Designing a nanobody against the mercuric transport protein periplasmic component

The target is the mercuric transport protein periplasmic component from Alphaproteobacteria: MIRLIGATLVALPLASGGALAAERTVRLTVENMTCATCPIVVERSLKAVPGVDDVTVSMAEKSAIATFDDTKATVPALVDATTQAGFPSAQQR

The starting nanobody, numbered sequentially along the chain, is: QVQLVESGGGLVQAGGSLRLSCAASGFTSDDYVVAWYRQAPGKEREWVAAISTVSGSTRYADSVKGRFTISRDNAKNTVYLQMNSLKPEDTAVYYCNVYELLSRGGVGKYWGQGTQVTVSA

Modelled complex:
């Protein structure tokens, strides 16, 4: 009787946590990268968003590729981060 | 109040070395990107190198790759530019430039006042 009640209540809720969500990779078109320091600033702006794991920035292609946990970060949050740093961006198809 | 102080400039013979320092104070964030720029008389300001103080990512202008090394000492909030194999073409005022990534979003941008580097033949 006693052992059944305590054990079952704790285990189930944690298994459905967001850790099962797949990582997502998106490409952003990034404006205003007119300086040689700009790619590092864009990279840091994106990596500062919780859930972003990897960022690659290309000044030549005016783009950033971000890999992130989509339970913690969203594309609108990524776009907002670069935009607030002075680099308006949008998701590429 | 944010302050950037460059130091380490001077007169050196071609082939010699100098180490520039950019000491930062008054920042509200530990996350900033530091760049060095230089401006020779009669020329436009030229980007030289940059480093992220958090990730350590670096970039260099082609004209200085293999000769200059940018680095950071986190304990001192100071970024260094080690300049080796100096050439007369490296003669310029060197400026520290900082992008501070703010916790609320956005960036602060700051410039130092510069330090003179003169390389004689």
């Amino acid at each position: 009787m006693i052992r059944l009640i305590g054990a079952t209540l704790v285990a189930l809720p944690l298994a459905s946590g967001g850790a099962l969500a797949a990582e997502r990779t998106v490409r952003l078109t990034v404006e205003n990268m007119t300086c040689a320091t700009c790619p590092i600033v864009v990279e840091r702006s994106l990596k500062a968003v919780p859930g972003v794991d990897d960022v690659t920035v290309s000044m030549a292609e005016k783009s950033a590729i971000a890999t992130f946990d989509d339970t913690k970060a969203t594309v609108p949050a990524l776009v907002d981060a670069t935009t607030q740093a002075g680099f308006p961006s949008a998701q590429q198809r | 109040q944010v302050q950037l102080v460059e130091s380490g400039g001077g007169l050196v013979q071609a082939g010699g070395s100098l180490r520039l320092s950019c000491a930062a104070s008054g920042f509200t964030s530990d996350d900033y990107v530091v760049a060095w720029y230089r401006q020779a008389p009669g020329k436009e300001r030229e980007w030289v190198a940059a480093i992220s103080t958090v990730s350590g990512s670096t970039r260099y202008a082609d004209s200085v790759k293999g000769r200059f090394t940018i680095s950071r000492d986190n304990a001192k909030n100071t970024v260094y530019l080690q300049m080796n194999s100096l050439k007369p073409e490296d003669t310029a005022v060197y400026y520290c430039n900082v992008y501070e990534l703010l916790s609320r979003g956005g960036v602060g941008k700051y410039w130092g006042q510069g330090t003179q580097v003169t390389v004689s033949a």

All structures and effects below are a structural model's predictions, plausible but never measured.

Round 1. Note re serine in place of Val107: predicted affinity for the target falls sharply. In CDR3, the valine rests against Ala85 on a target helix, and with serine the model cannot settle on a bound arrangement. Serine is smaller and unbranched, so it probably leaves that spot underfilled. The starting design remains the parent sequence.

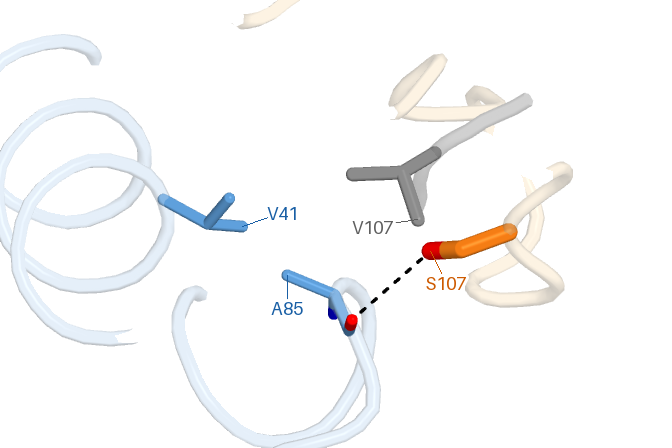
Serine in place of Val107 near target Val41 and Ala85, with the old side chain gray, the new one orange and target residues blue. Each close-up shows one of several predicted models, with close polar atoms joined by dashes; a bond that most other predictions lack is treated as absent in the text.

Round 2. According to the structural model, tryptophan in place of Ala50 greatly increases binding. This CDR2 alanine only grazes target Thr37 and Ile40, whereas tryptophan lies against both and hydrogen-bonds to the backbone of target Ala36. The large ring plausibly fills spare room while supplying a hydrogen-bond donor.

Its neighbors adjust too. Binder Tyr37 takes over from Trp47 in hydrogen-bonding to target Thr37, and binder Ser52 gains contact with Ile40. Binder Val33 loses touch with target Val41, as does binder Ala35 with Thr37. Trp50 joins the parent sequence.

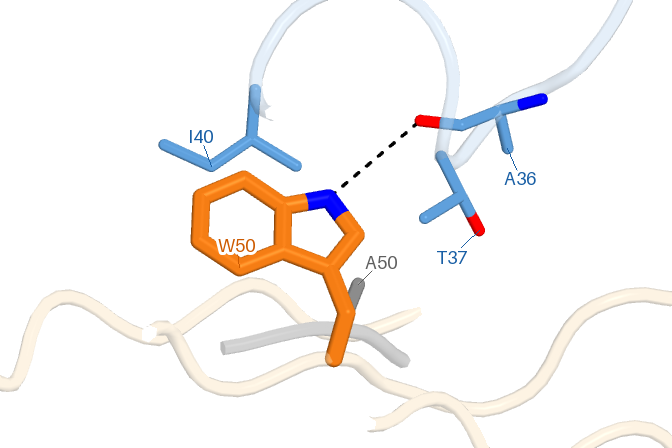
Tryptophan in place of Ala50, with target Ala36, Thr37 and Ile40.

Round 3. Model output for methionine in place of Val33: severely impaired binding. The CDR1 valine sits against target Ile40, and the methionine variant has no reliable docked position. Both side chains are hydrophobic, so the likely problem is fitting a longer chain where a compact one sat. Val33 stays.

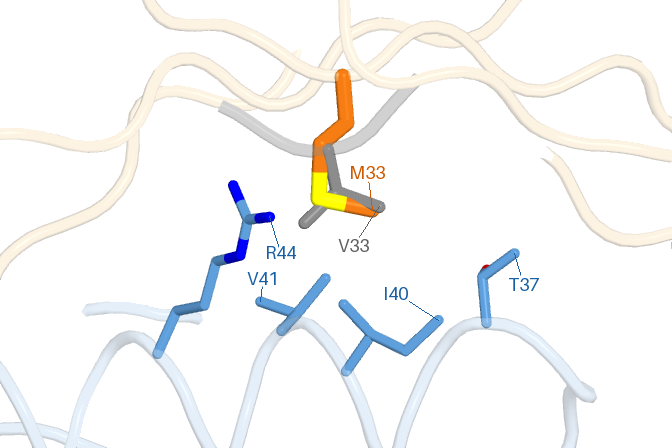
Methionine in place of Val33, with target Thr37, Ile40, Val41 and Arg44.

Round 4. Note re aspartate in place of Val54: expected affinity is much weaker. This CDR2 valine leans on target Arg44. An acid beside an arginine sounds attractive, but the model finds no convincing complex. Arginine also offers a hydrocarbon stem and a flat face, which may suit a nonpolar neighbor better here. The parent sequence keeps valine.

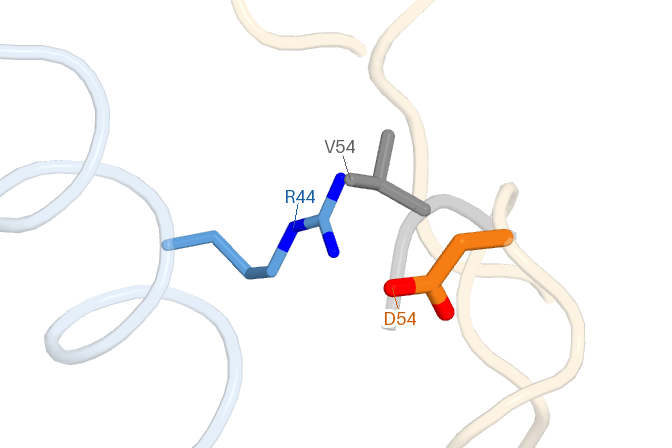
Aspartate in place of Val54, with target Arg44.

Round 5. According to the structural model, methionine in place of Asp31 strongly decreases binding. In CDR1, the aspartate forms a salt bridge with target Arg44. Neutral methionine cannot reproduce that pairing, which may be why the binder's placement becomes uncertain. The change is dropped.

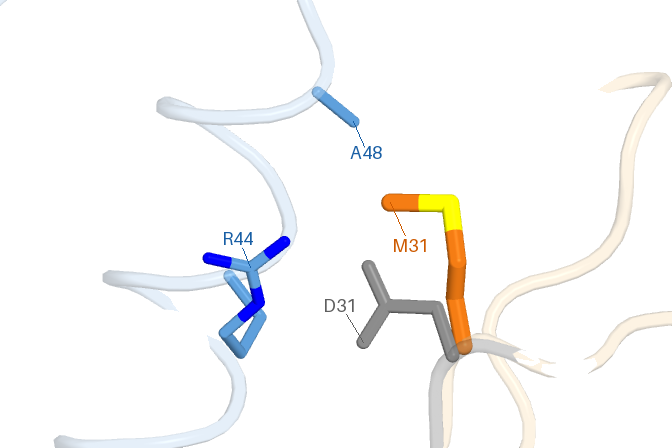
Methionine in place of Asp31, laid onto the earlier design's pose, with target Arg44 and Ala48.

Round 6. Model output for alanine in place of Arg104: essentially unaltered binding. Either residue at this CDR3 position only brushes target Gln84, so the arginine's length and charge seem to contribute little. With nothing gained, the parent sequence retains Arg104.

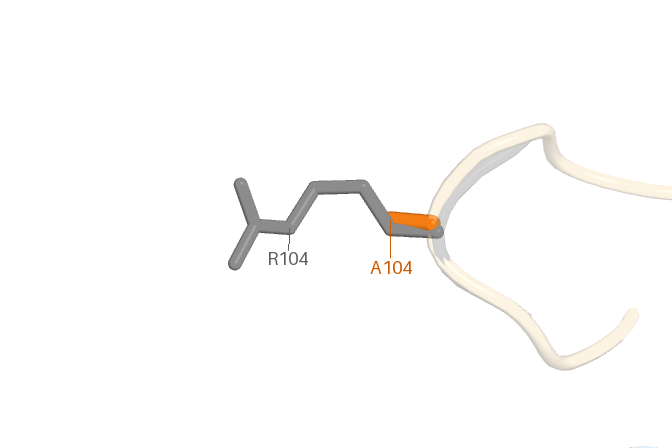
Alanine in place of Arg104, with no target residue near enough to be drawn.

Round 7. Note re lysine in place of Ser57: predicted affinity improves. The CDR2 serine makes no lasting contact with the target, while lysine forms a salt bridge with Glu43 on the target helix that also carries Ile40 and Arg44. Its reach and positive charge appear to put an idle position to work. Lys57 is carried forward alongside Trp50.

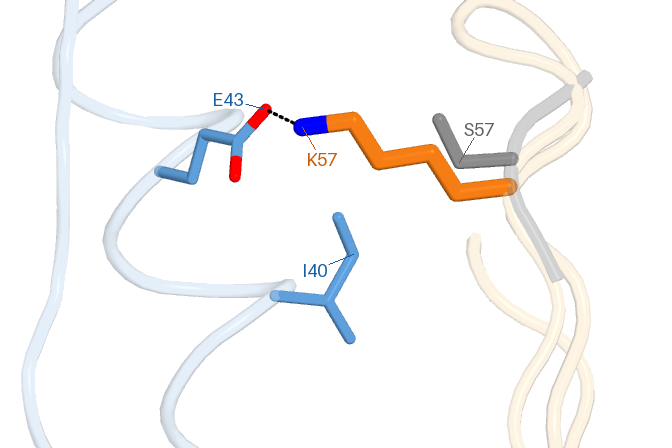
Lysine in place of Ser57, with target Ile40 and Glu43.

Round 8. According to the structural model, asparagine in place of Ser52 decreases binding by a wide margin. The CDR2 serine is tucked against target Ile40, and with asparagine no dependable binding mode emerges. A bulkier polar amide is probably hard to accommodate beside that hydrophobic side chain. Ser52 is retained.

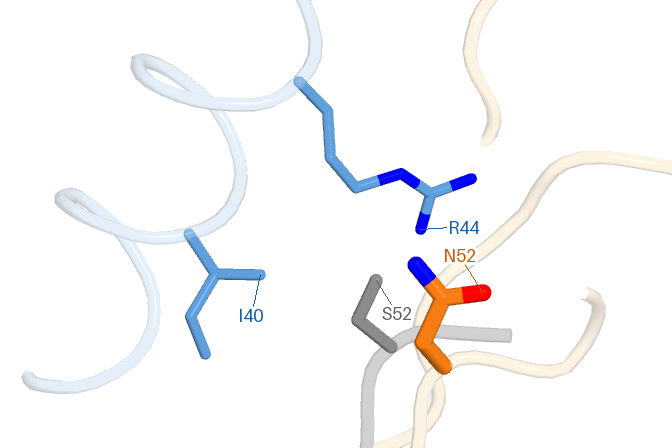
Asparagine in place of Ser52, with target Ile40 and Arg44.

Round 9. Model output for alanine in place of Trp50: heavily impaired binding. This reversal removes the ring's hydrogen bond to the target's Ala36 backbone and leaves only glancing contact with Thr37 and Ile40. Binder Tyr37 loses its hydrogen bond to target Thr37, and Ser52 loses contact with Ile40.

Binder Trp47 now hydrogen-bonds to Thr37, while binder Arg59 reaches the Ala36 backbone and Ile40, but these substitutes apparently fall short. The tryptophan therefore seems to matter even with Lys57 present, and it stays.

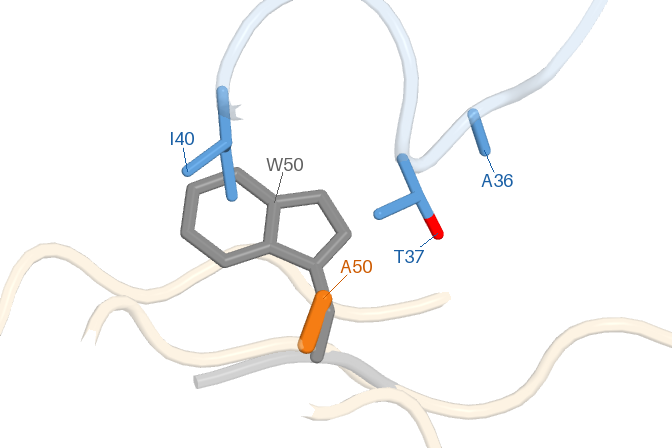
Alanine in place of Trp50, with target Ala36, Thr37 and Ile40.

Round 10. Note re serine in place of Gly105: affinity is predicted to weaken. The CDR3 glycine skims target Gln84, and serine makes no persistent contact. So small a difference hardly explains the result, though glycine may allow a loop shape that serine disfavors. The parent sequence is unchanged.

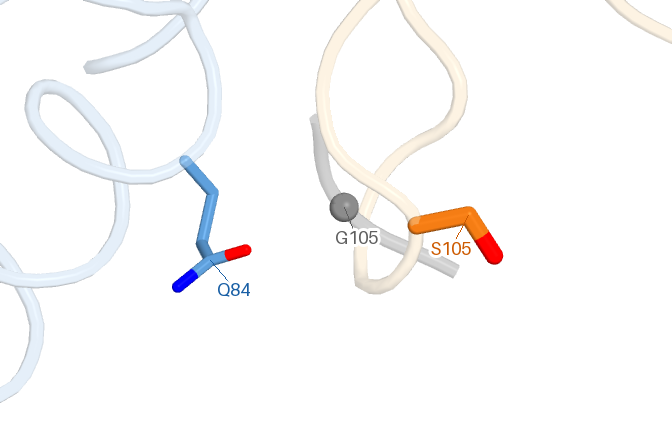
Serine in place of Gly105, with target Gln84.

Round 11. According to the structural model, tryptophan in place of Asp31 reduces binding drastically. The salt bridge to target Arg44 is given up, and the model cannot place the binder with any certainty. Aromatic rings can stack on arginine, but here that does not seem to replace the aspartate's pairing. Asp31 stays.

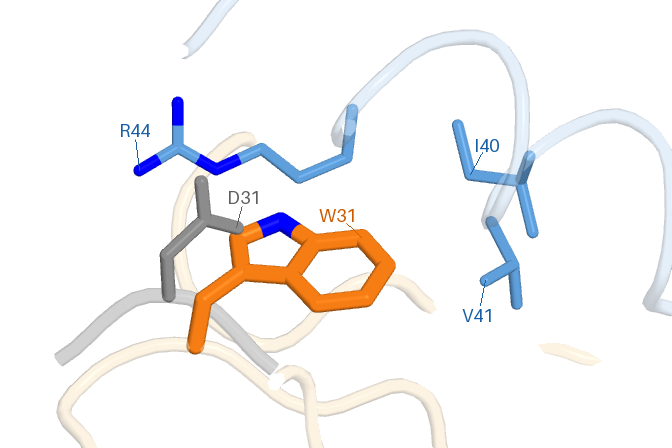
Tryptophan in place of Asp31, with target Ile40, Val41 and Arg44.

Round 12. Model output for glutamate in place of Val33: greatly impaired binding. Valine's contact with target Ile40 gives way to a poorly defined complex. Like methionine, glutamate is probably too long for the space, and it also brings a charge to a hydrophobic patch. Valine is kept.

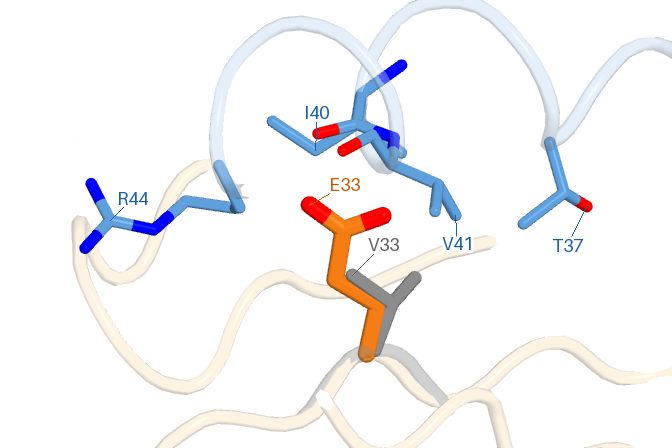
Glutamate in place of Val33, laid onto the earlier design's pose, with target Thr37, Ile40, Val41 and Arg44.

Round 13. Note re threonine in place of Tyr99: modelled affinity improves. The CDR3 tyrosine touches target Thr37 and Val41, while threonine touches only Val41. Binder Tyr37 also loses its hydrogen bond to target Thr37, but Asp31 now nestles against Arg44 in addition to forming its salt bridge. The contacts alone do not clearly explain the gain; perhaps the smaller residue lets the binder seat better on the helix. Thr99 joins Trp50 and Lys57 in the parent sequence.

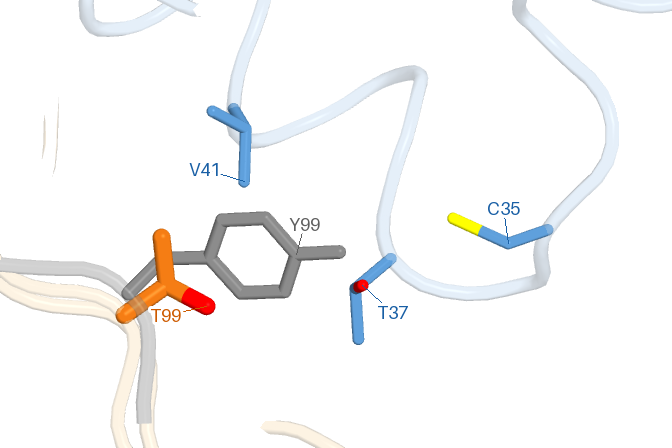
Threonine in place of Tyr99, with target Cys35, Thr37 and Val41.

Round 14. According to the structural model, tyrosine in place of Lys57 decreases binding steeply. Tyrosine cannot form lysine's salt bridge with target Glu43, and no trustworthy docking results. Earlier designs docked with serine here and no bridge, so the ring's bulk may be an added problem. Lysine remains.

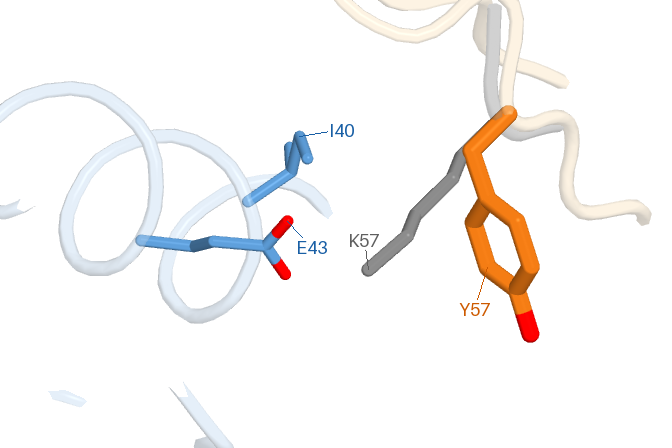
Tyrosine in place of Lys57, laid onto the earlier design's pose, with target Ile40 and Glu43.

Round 15. Model output for glutamate in place of Asp31: badly impaired binding. Aspartate both lies against target Arg44 and pairs with its charge. Glutamate keeps the negative charge and adds just one methylene group, yet the bound arrangement becomes unreliable. This suggests that the carboxylate has to sit at the right distance. The change is not adopted.

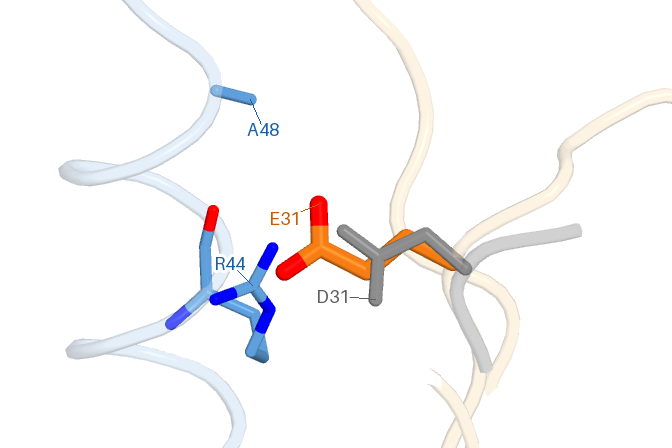
Glutamate in place of Asp31, laid onto the earlier design's pose, with target Arg44 and Ala48.

Round 16. Note re asparagine in place of Lys57: expected affinity drops a long way. The salt bridge to target Glu43 disappears, and the shorter, neutral asparagine finds no regular partner. Taken with serine and tyrosine, this suggests that polarity is not enough and that a long, positively charged side chain suits the position. Lys57 stays.

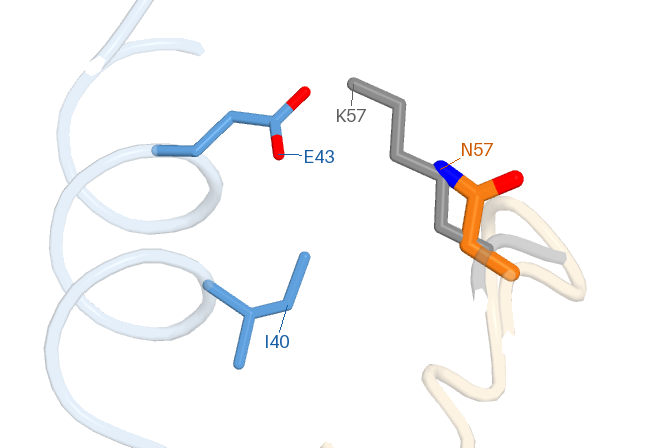
Asparagine in place of Lys57, with target Ile40 and Glu43.

Round 17. According to the structural model, glycine in place of Asp31 greatly decreases binding. Glycine has no side chain to touch or pair with target Arg44, and the model again fails to fix the binder's position. Crowding by larger residues thus cannot be the whole story at this site, and the aspartate itself appears to be needed. It is retained.

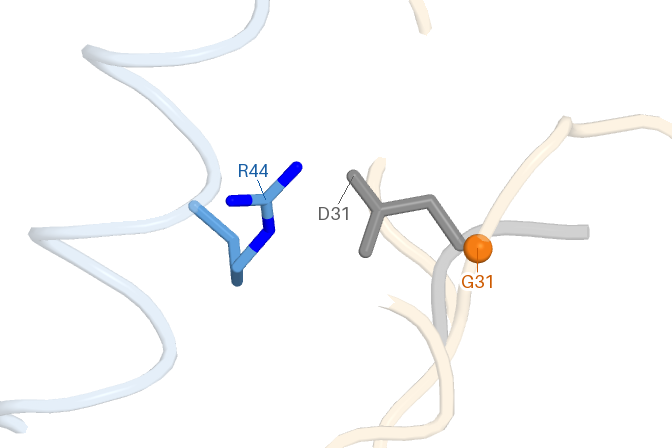
Glycine in place of Asp31, laid onto the earlier design's pose, with target Arg44.

Round 18. Model output for threonine in place of Val107: about the same binding. Threonine has nearly valine's branched shape and keeps the contact with target Ala85. A hydroxyl group is evidently tolerated, so serine's result in round 1 more likely reflects lost bulk, although that round used an earlier parent sequence. Val107 stays.

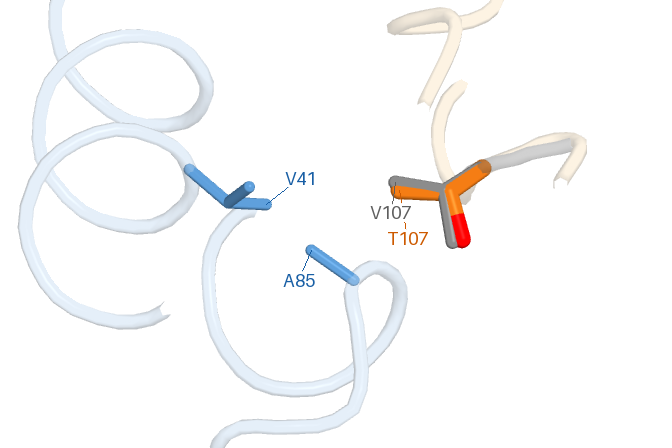
Threonine in place of Val107, with target Val41 and Ala85.

The best design overall has tryptophan in place of Ala50, lysine in place of Ser57 and threonine in place of Tyr99. It is predicted to bind far better than the starting nanobody, with a confidently modelled interface.

Its sequence is: QVQLVESGGGLVQAGGSLRLSCAASGFTSDDYVVAWYRQAPGKEREWVAWISTVSGKTRYADSVKGRFTISRDNAKNTVYLQMNSLKPEDTAVYYCNVTELLSRGGVGKYWGQGTQVTVSA

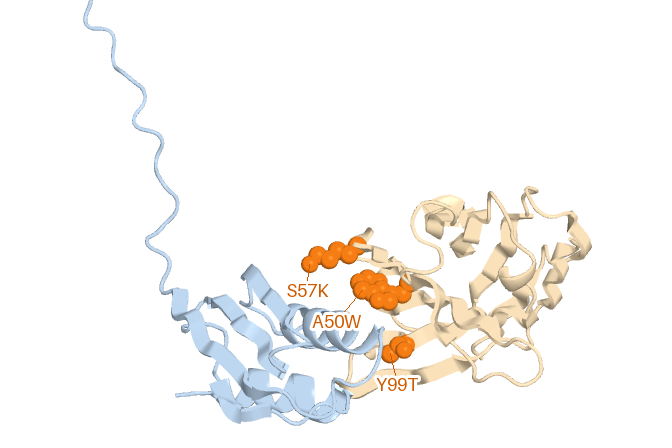
The whole final complex, with the target pale blue, the binder pale orange and side chains that differ from the start as orange spheres.

The predictions favor a binder that covers the target's helical stretch from Thr37 to Ser45 and the loop residue Ala36 just before it. Binder position 50 is best served by a large aromatic that lies against Thr37 and Ile40 and hydrogen-bonds to the Ala36 backbone. Compact residues suit the surrounding sites: Val33 and Ser52 against target Ile40, and Thr99 against target Val41.

For the target's charges, the model prefers a long, positive lysine at binder position 57 opposite Glu43, and specifically aspartate at 31 opposite Arg44. Nonpolar Val54 also lies against Arg44, and at binder position 107 a small branched residue, valine or threonine, suits target Ala85. Binder Trp47 touches Ala36 and Leu101 touches Arg44 and Ser45, though neither was varied. Arg104 appears dispensable.

The predictions argue against longer side chains at binder positions 33 and 52, an acid at 54, neutral residues at 57, alanine at 50, and serine at 105 or 107. They also disfavor every replacement tried for Asp31, even glutamate.